The starting design is an antibody variable fragment modelled against the phosphocarrier protein HPr from Bacteroidota.

Target sequence: MISKDYVIYSAAGIHARPATALIKLAKTYQSVISLKKGDKTVRLNSMLNILAMATQAGDTLTVLVEGPDETEAAAAIDTFFTEQLKNL

Starting heavy-chain (HC) and light-chain (LC) variable domains: VH: EVQLVESGGGLVQPGGSLRLSCAASGFSISDYSIHWVRQAPGKGLEWVASINLIFGFTSYADSVKGRFTISADTSKNTAYLQMNSLRAEDTAVYYCARNIWPTSRWVNLNALAYWGQGTLVTVSS VL: DIQMTQSPSSLSASVGDRVTITCRASQSPSYNSVAWYQQKPGKAPKLLIYSASYLQSGVPSRFSGSRSGTDFTLTISSLQPEDFATYYCQQSGYYSILTFGQGTKVELK

The two are predicted to dock like this:
């Protein structure tokens, strides 16, 4: 299992559009991907659970990845949080 | 303060069974992985089993597959190792351990940051 | 599975010596997924280094870790009396499968 913390700078946080993009990203990999904020952990397979995290600007999200292609998944997740999220 | 306390070790005949417990405090086991590592007298460390409560996965060393079962009870904040069909080669101190916390960079979380003091299992006629 | 070949199996050293212990991985571990532990007789192992080179909280700065290809090194820059112990490297893969090196005993010369 590999993991990284991300500070969220987007003023809108993780709304339906970024959540949809994360679910699409997760479906392309064999690895299981989860988001953790505080005591809440959700898999990247449920729009309702991702939105229920109520992620805001300034929050720290922990991304957890487990599987045989976790290296490739981690690279895609880095691109999402550092480059793509700001356009969504 | 993070603590892990193993219990349930003892003397058992070959073919017998024991259940080890790993009582956790200072953290929720639901947020981590718990690992059993054993050390035979005068020998090195040998990984036995892991439970990842975040993803719900279990993994076993080939030497214990089919004989040992790792489990957890989150309401008691406790992990277990059920050991069946015990052999003399299973004689060891058994440690439970917890993984490290995430950082601002990608890391493998299976470095073992916290360890119990161990419980001795002796399998002898 | 990645095999970890640790060397030497034992060494003798004096207080103040620089000590180097090496583990070779049979395959390249991703994310520098190698940790180092210290163990004293009758005690549980203690994590020193994680991710090949990051010092665990509360561990003295005389301990360091490095990687060159598939070779991982633990260095003690100036050996102290409390550092006489057995040291283990550990690699981890996906699904929490762990592999330990066979250990290196550091003894007083």
């Amino acid at each position: 299992m590999i993991s990284k913390d991300y500070v969220i700078y987007s003023a809108a946080g993780i709304h339906a559009r970024p959540a949809t993009a994360l679910i699409k990203l997760a479906k392309t990999y064999q690895s299981v991907i989860s988001l953790k904020k505080g005591d809440k952990t959700v898999r990247l397979n449920s729009m309702l659970n991702i939105l229920a995290m109520a992620t805001q600007a300034g929050d720290t999200l922990t991304v957890l990845v487990e599987g045989p292609d976790e290296t490739e998944a981690a690279a895609a997740i880095d691109t999402f949080f550092t480059e793509q999220l700001k356009n969504l | 303060e993070v603590q892990l306390v193993e219990s349930g070790g003892g003397l058992v005949q070959p073919g017998g069974s024991l259940r080890l417990s790993c009582a956790a405090s200072g953290f929720s086991i639901s947020d981590y992985s718990i690992h059993w590592v054993r050390q035979a007298p005068g020998k090195g460390l040998e990984w036995v089993a892991s439970i990842n409560l975040i993803f719900g996965f279990t993994s076993y060393a080939d030497s214990v597959k089919g004989r040992f079962t790792i489990s957890a009870d989150t309401s008691k904040n406790t992990a277990y190792l059920q050991m069946n069909s015990l052999r003399a080669e299973d004689t060891a101190v058994y440690y439970c351990a917890r993984n490290i916390w995430p950082t601002s960079r990608w890391v493998n979380l299976n470095a073992l940051a916290y360890w119990g003091q161990g419980t001795l299992v002796t399998v002898s006629s | 599975d990645i095999q970890m070949t640790q060397s030497p199996s034992s060494l003798s050293a004096s207080v103040g010596d620089r000590v180097t212990i090496t583990c070779r991985a049979s395959q390249s571990p991703s994310y520098n997924s190698v940790a180092w532990y210290q163990q004293k007789p009758g005690k549980a192992p203690k994590l020193l280094i994680y991710s090949a080179s990051y010092l665990q909280s509360g561990v003295p700065s005389r301990f360091s870790g490095s990687r060159s290809g598939t070779d991982f090194t633990l260095t003690i820059s100036s050996l102290q009396p409390e550092d006489f112990a057995t040291y283990y490297c550990q690699q981890s893969g996906y699904y929490s499968i762990l592999t330990f090196g066979q250990g290196t005993k550091v003894e007083l010369k």

Residues are numbered sequentially along each chain, and those without an HC or LC label belong to HPr. The HC CDR-H3 loop runs alongside the target's first strand, forming backbone hydrogen bonds with Met1, Ser3 and Asp5. CDR-H2 lies across the neighboring strands, while the LC meets the loop at Gly67 and Pro68 and the helix that follows. All structures and effects described here are model predictions, untested by experiment. Each mutant is compared with the parent sequence, the best design up to that point.

## HC Asn110 and LC Tyr31

HC Asn110→Pro + LC Tyr31→Asn changes a residue that grazes Met1 and a ring that rests against Ile2 and Thr71, hydrogen bonding to the latter's backbone. The mutant comes out far behind in the prediction, with no reliable placement on HPr. Proline may distort CDR-H3, and asparagine offers little nonpolar surface, but their effects cannot be separated.

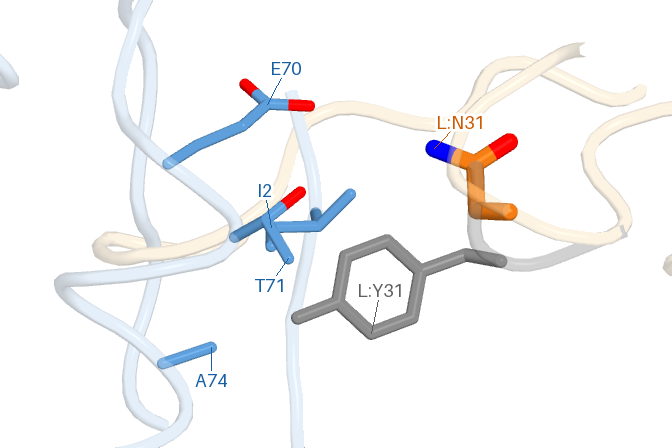
LC Tyr31→Asn, overlaid on the parent's pose near Ile2, Thr71 and Ala74, with the old side chain gray, the new one orange and target residues blue. Throughout, dashed lines are the polar contacts of just the one model drawn; the description keeps to bonds found in a majority of the models.

## HC Ile54 and Trp106

HC Ile54→Leu + HC Trp106→Val alters two large side chains. The isoleucine touches Met1 and Leu64. The tryptophan nestles between strands and helix, among Ile2, Ser3, Lys4, Tyr6, Val63, Val65, Ala74 and Ile77, with hydrogen bonds to Tyr6 and Asp78. The pair is computed to be highly unfavorable, and no dependable complex emerges. Valine probably cannot fill the indole's pocket, although the leucine may contribute.

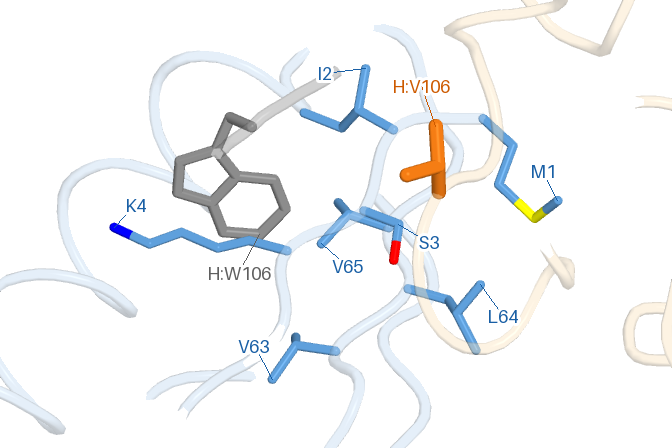
HC Trp106→Val, overlaid on the parent's pose near Ile2, Lys4, Val63 and Val65.

## LC Tyr94

LC Tyr94→Leu replaces a CDR-L3 ring lying against Gly67 and Pro68. This mutation is predicted to strengthen binding and enters the parent sequence. Leucine keeps both contacts and also reaches Glu70, while LC Tyr95 loses touch with Gly67. A compact, branched side chain may fit this turn better than a flat ring.

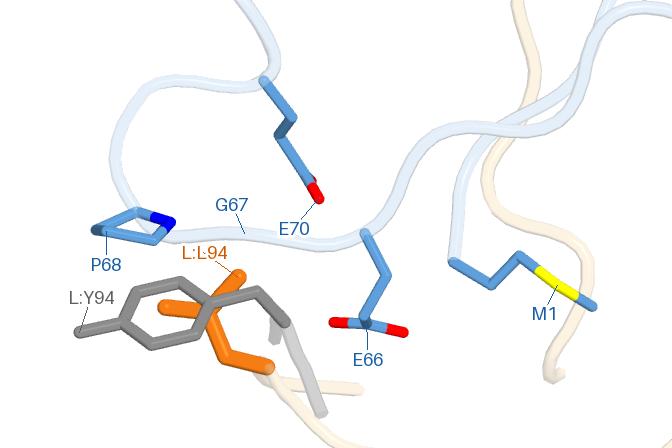
LC Tyr94→Leu beside Gly67, Pro68 and Glu70.

## LC Ser96

LC Ser96→Glu puts an acid where serine only brushes Glu66. The mutant comes out behind in the prediction. The new carboxylate sits close to that of Glu66, making repulsion the likely cause, and a backbone hydrogen bond between HC Phe55 and Arg43 also disappears.

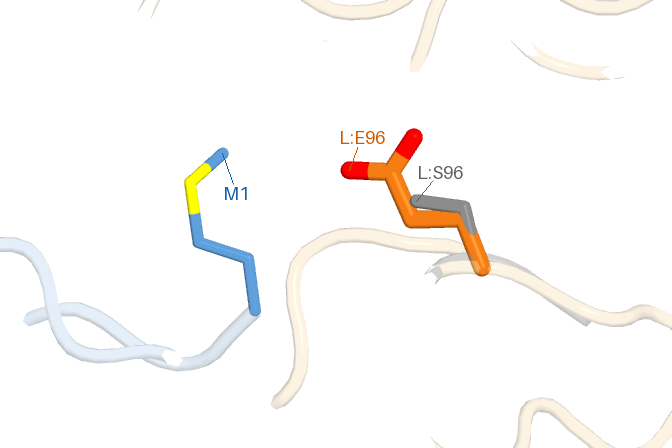
LC Ser96→Glu near Met1.

## HC Phe55 and Phe57

HC Phe55→Tyr + HC Phe57→Tyr adds a hydroxyl to each of two CDR-H2 rings. The first covers Met1, Val32, Ser34 and Leu64 through Glu66, with a backbone hydrogen bond to Arg43; the second leans on Glu66. The change is computed to be favorable, and both mutations are carried forward.

HC Tyr55 gives up the Arg43 bond and some nonpolar contact but hydrogen bonds to the Ser34 side chain and the backbones of Val32, Ser34 and Leu64. HC Tyr57 bonds to Glu66. Both hydroxyls appear to find polar partners that offset the cost of leaving water, though neither is tested alone.

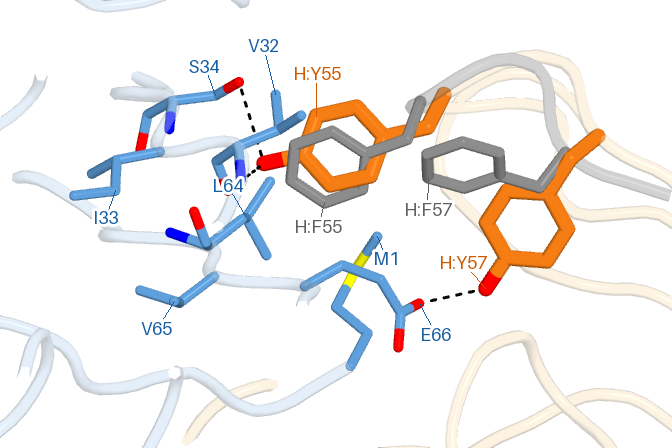
HC Phe55→Tyr + HC Phe57→Tyr beside Val32, Ser34, Leu64 and Glu66.

## LC Tyr31

LC Tyr31→Arg exchanges the ring over Ile2, Thr71 and Ala74 for a flexible, charged chain. It is predicted to weaken binding. Arginine still reaches Ile2 and Thr71 but misses Ala74, and new contacts from HC Trp101 to Lys36 and HC Trp106 to Asp78 do not compensate. This largely nonpolar patch seems to prefer a broad, uncharged ring.

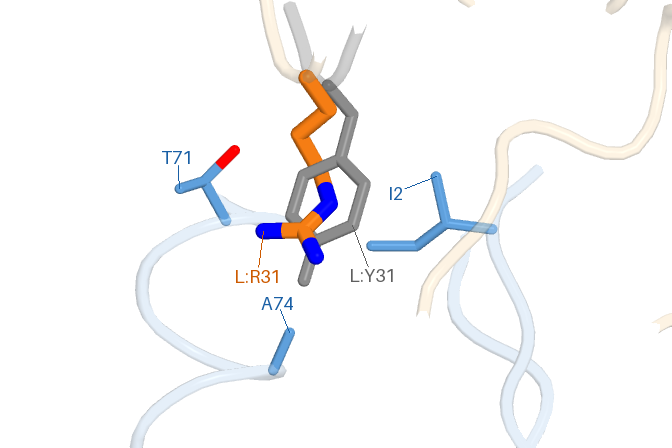
LC Tyr31→Arg beside Ile2, Thr71 and Ala74.

## HC Asp31 and Ile54

HC Asp31→Glu + HC Ile54→Val lengthens an acid that forms a salt bridge with Lys36 near Asp39, and shortens the side chain over Met1 and Leu64. The prediction puts this mutant far behind. Glutamate keeps the salt bridge but now presses against the acidic Asp39. Valine loses Leu64, and HC Leu109 loosens against Met1. Charge crowding, thinner nonpolar cover or both could be responsible.

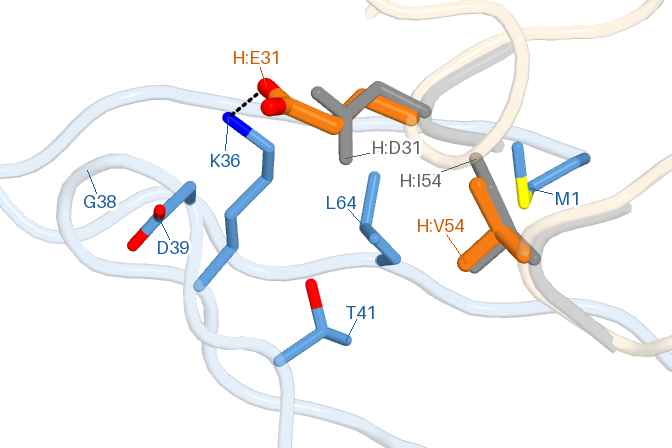
HC Asp31→Glu + HC Ile54→Val near Met1, Lys36, Asp39 and Leu64.

## HC Val107 and Leu109

HC Val107→Phe + HC Leu109→Gln changes residues whose backbones bond to Ser3 and Met1, respectively; the leucine also lies against both. The combination is predicted to weaken binding greatly, and the model finds no convincing docked arrangement. Added bulk at one position or polarity at the other may upset the strand pairing.

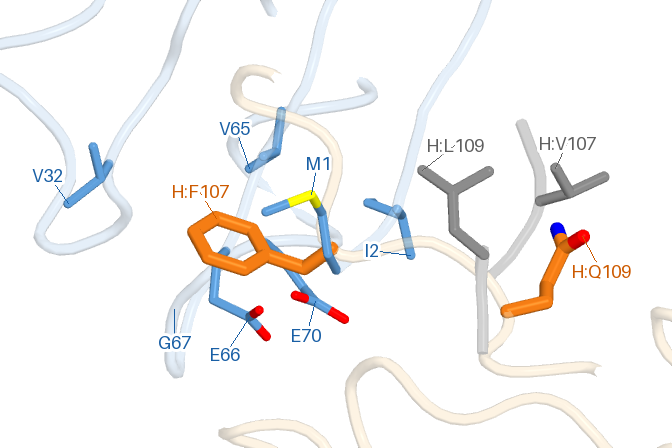
HC Val107→Phe + HC Leu109→Gln, overlaid on the parent's pose near Met1, Ile2, Val65 and Glu66.

## HC Tyr55 and Pro102

HC Tyr55→His + HC Pro102→Asn replaces the ring bonded to Val32, Ser34 and Leu64, along with a proline touching Ser3 and Thr62. The result is computed to be strongly unfavorable. Histidine retains a bond to Ser34 and regains the one to Arg43, but loses tyrosine's bonds to the strand backbones. Asparagine merely skims Ser3. The shorter ring and a less rigid CDR-H3 are both plausible causes.

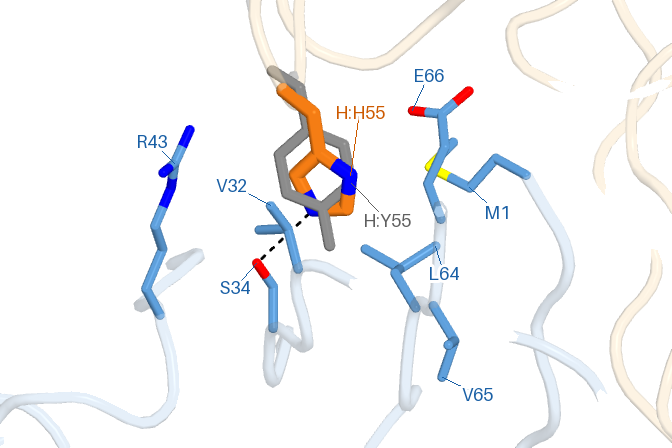
HC Tyr55→His beside Met1, Val32, Ser34 and Arg43.

## HC Tyr55 and LC Leu94

HC Tyr55→Glu + LC Leu94→Ser removes the ring spanning Met1, Val32, Ser34 and Glu66 and the leucine against Gly67 and Pro68. This mutant falls far behind in the prediction, and its position on HPr is uncertain. Both mutations sacrifice nonpolar surface, and the glutamate would probably also be repelled by Glu66.

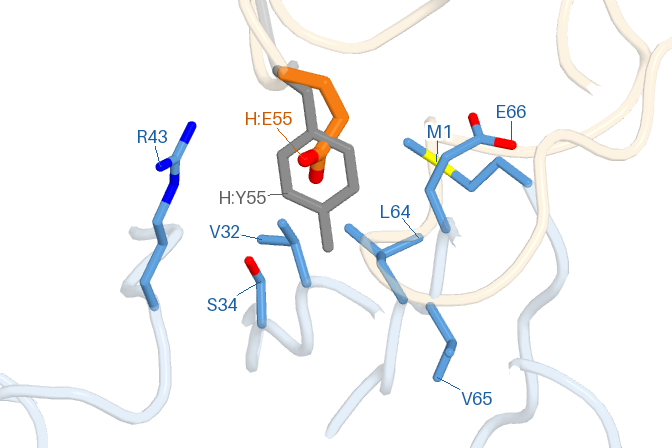
HC Tyr55→Glu, overlaid on the parent's pose near Val32, Ser34 and Glu66.

## HC Ile29

HC Ile29→Leu swaps isomers at a CDR-H1 position with no persistent target contact. The computed effect is neutral, so the parent sequence stands. Leucine likewise stays clear of HPr and presumably fills the same role within the antibody.

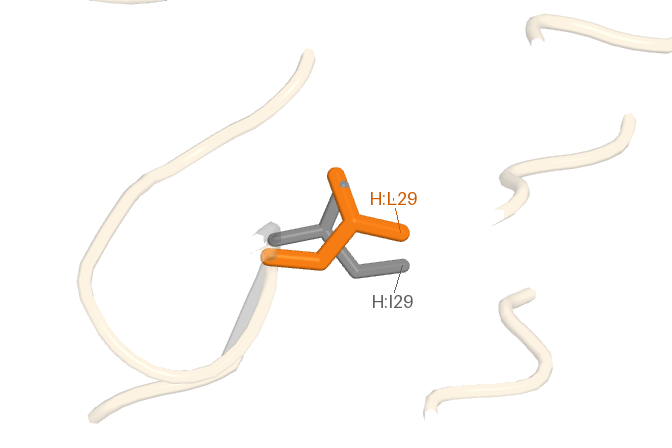
HC Ile29→Leu, with no target residue close enough to show.

## HC Leu109 and LC Tyr95

HC Leu109→Ile + LC Tyr95→Asp changes the leucine over Met1 and Ser3 and a tyrosine that rests on Glu66 and bonds to it through its own backbone. The pair is predicted to weaken binding sharply. Isoleucine preserves the leucine's contacts, whereas aspartate disengages from HPr and LC Leu94 loses Gly67. Suspicion falls on the aspartate, which removes a ring and brings negative charge toward Glu66.

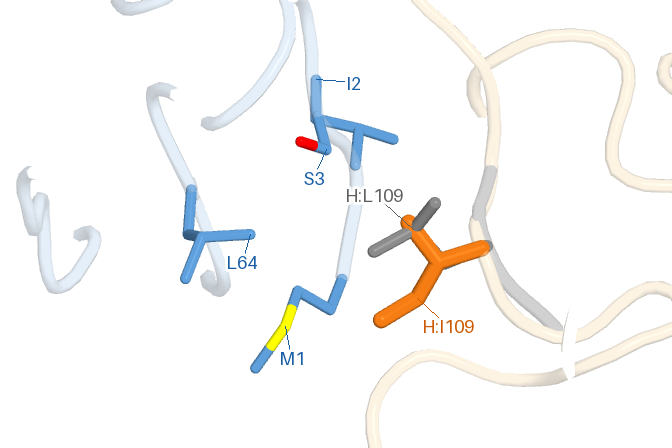
HC Leu109→Ile beside Met1, Ser3 and Leu64.

## HC Trp101 and LC Ser92

HC Trp101→Glu + LC Ser92→Ala alters two residues that make no steady contact with HPr in the current parent. The mutant comes out ahead in the prediction and becomes the parent sequence. Neither new residue engages the target, although LC Leu94 regains its contact with Glu70. The contacts do not clearly explain the gain, and neither mutation can be credited alone.

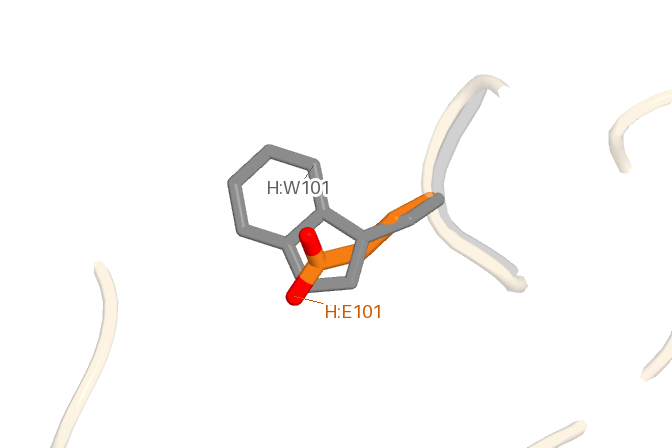
HC Trp101→Glu, with no target residue close enough to show.

## HC Tyr55 and LC Tyr95

HC Tyr55→Asn + LC Tyr95→Asn replaces two rings that touch Glu66, the first also bonding to Val32, Ser34 and Leu64. The change is computed to be unfavorable. HC Asn55 makes only a hydrogen bond to Glu66, and LC Asn95 has no lasting contact. LC Ser96 picks up a bond to Glu66, but HC Tyr57 lets go of it and HC Trp106 loses its bond to Tyr6. Small amides apparently cannot supply the surface the rings provide.

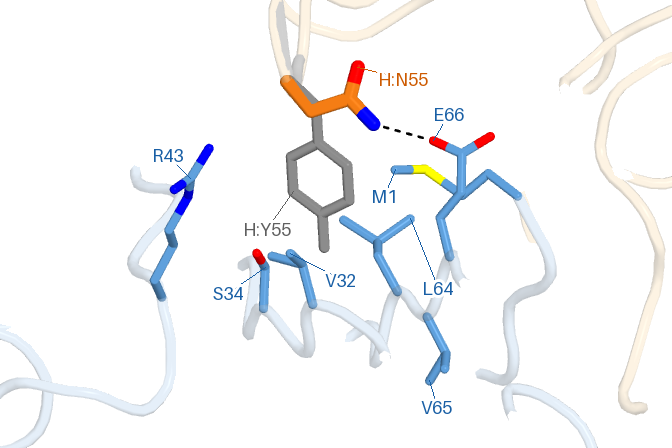
HC Tyr55→Asn near Val32, Ser34, Leu64 and Glu66.

## HC Leu109

HC Leu109→Ile now alters the residue over Met1 and Ser3 on its own. Predicted binding is essentially unchanged, and the mutation is not kept. Isoleucine retains the backbone bond and side-chain contact with Met1 but loses Ser3, while HC Ile54 slips from Leu64. This tolerance suggests that LC Tyr95→Asp caused the earlier paired loss.

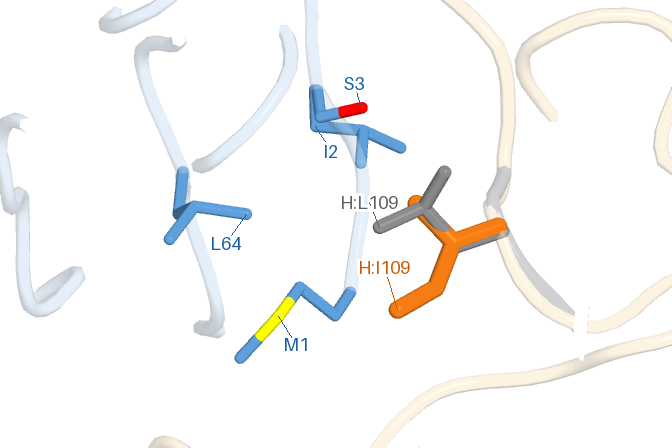
HC Leu109→Ile beside Met1, Ile2 and Ser3.

## HC Val107 and Asn108

HC Val107→Ile + HC Asn108→Ser changes the residue bonded to the Ser3 backbone and a neighbor that lightly touches Met1 and Ile2. The mutant comes out level in the prediction, leaving the parent in place. The new residues repeat those interactions, probably because the main chain does most of the work here.

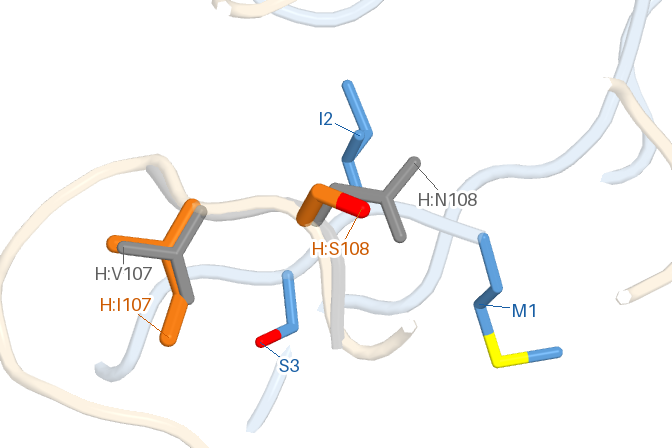
HC Val107→Ile + HC Asn108→Ser beside Met1, Ile2 and Ser3.

## HC Arg105 and Val107

HC Arg105→Glu + HC Val107→Thr reverses a charge that just reaches Ser3 and Lys4 and makes the residue paired with Ser3 more polar. The pair is computed to make no appreciable difference and is not adopted. Threonine keeps the backbone bond, and glutamate forms no salt bridge with Lys4, suggesting that both side chains are peripheral.

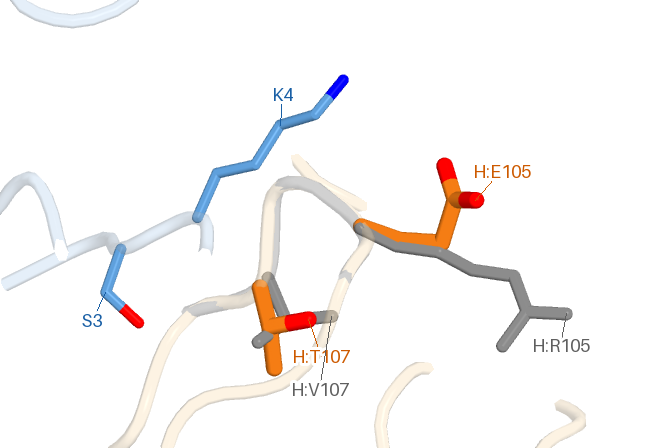
HC Arg105→Glu + HC Val107→Thr beside Ser3 and Lys4.

## The resulting design

The best design carries HC Phe55→Tyr + HC Phe57→Tyr + HC Trp101→Glu + LC Ser92→Ala + LC Tyr94→Leu. It comes out far ahead of the start in the prediction, with a confidently modelled interface.

Final sequence: VH: EVQLVESGGGLVQPGGSLRLSCAASGFSISDYSIHWVRQAPGKGLEWVASINLIYGYTSYADSVKGRFTISADTSKNTAYLQMNSLRAEDTAVYYCARNIEPTSRWVNLNALAYWGQGTLVTVSS VL: DIQMTQSPSSLSASVGDRVTITCRASQSPSYNSVAWYQQKPGKAPKLLIYSASYLQSGVPSRFSGSRSGTDFTLTISSLQPEDFATYYCQQAGLYSILTFGQGTKVELK

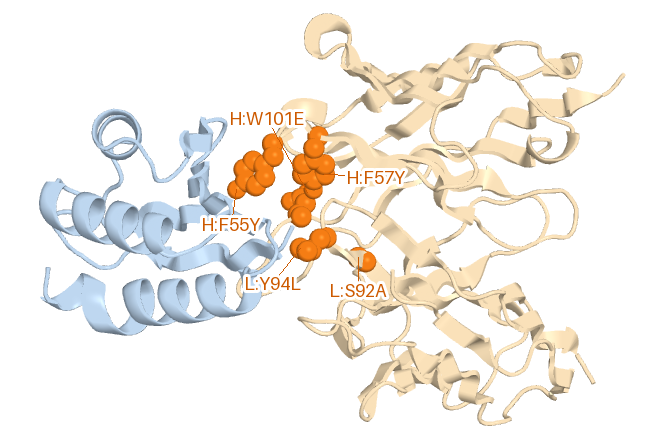
The final complex, with HPr pale blue, the antibody pale orange and the side chains that differ from the start as orange spheres.

Against this face of HPr, the predictions favor a CDR-H3 that pairs with the first strand through the backbones of HC Thr103, Val107 and Leu109 and sets a large aromatic, HC Trp106, between strands and helix. Modest, similarly shaped side chains serve at HC 107, and a branched nonpolar one at HC 109. Tyrosines at HC 55 and 57 combine ring contact with hydrogen bonding around Ser34 and Glu66. LC Tyr31 covers Ile2 and Thr71, LC Tyr95 flanks Glu66, and leucine suits LC 94 beside Gly67.

The models argue against placing acids near Glu66 or trading the contact rings for small or charged residues. They also support retaining HC Asp31 opposite Lys36, HC Ile54 over Met1 and Leu64, and HC Pro102 against Thr62, although the evidence for these, as for HC Trp106, comes only from paired mutations.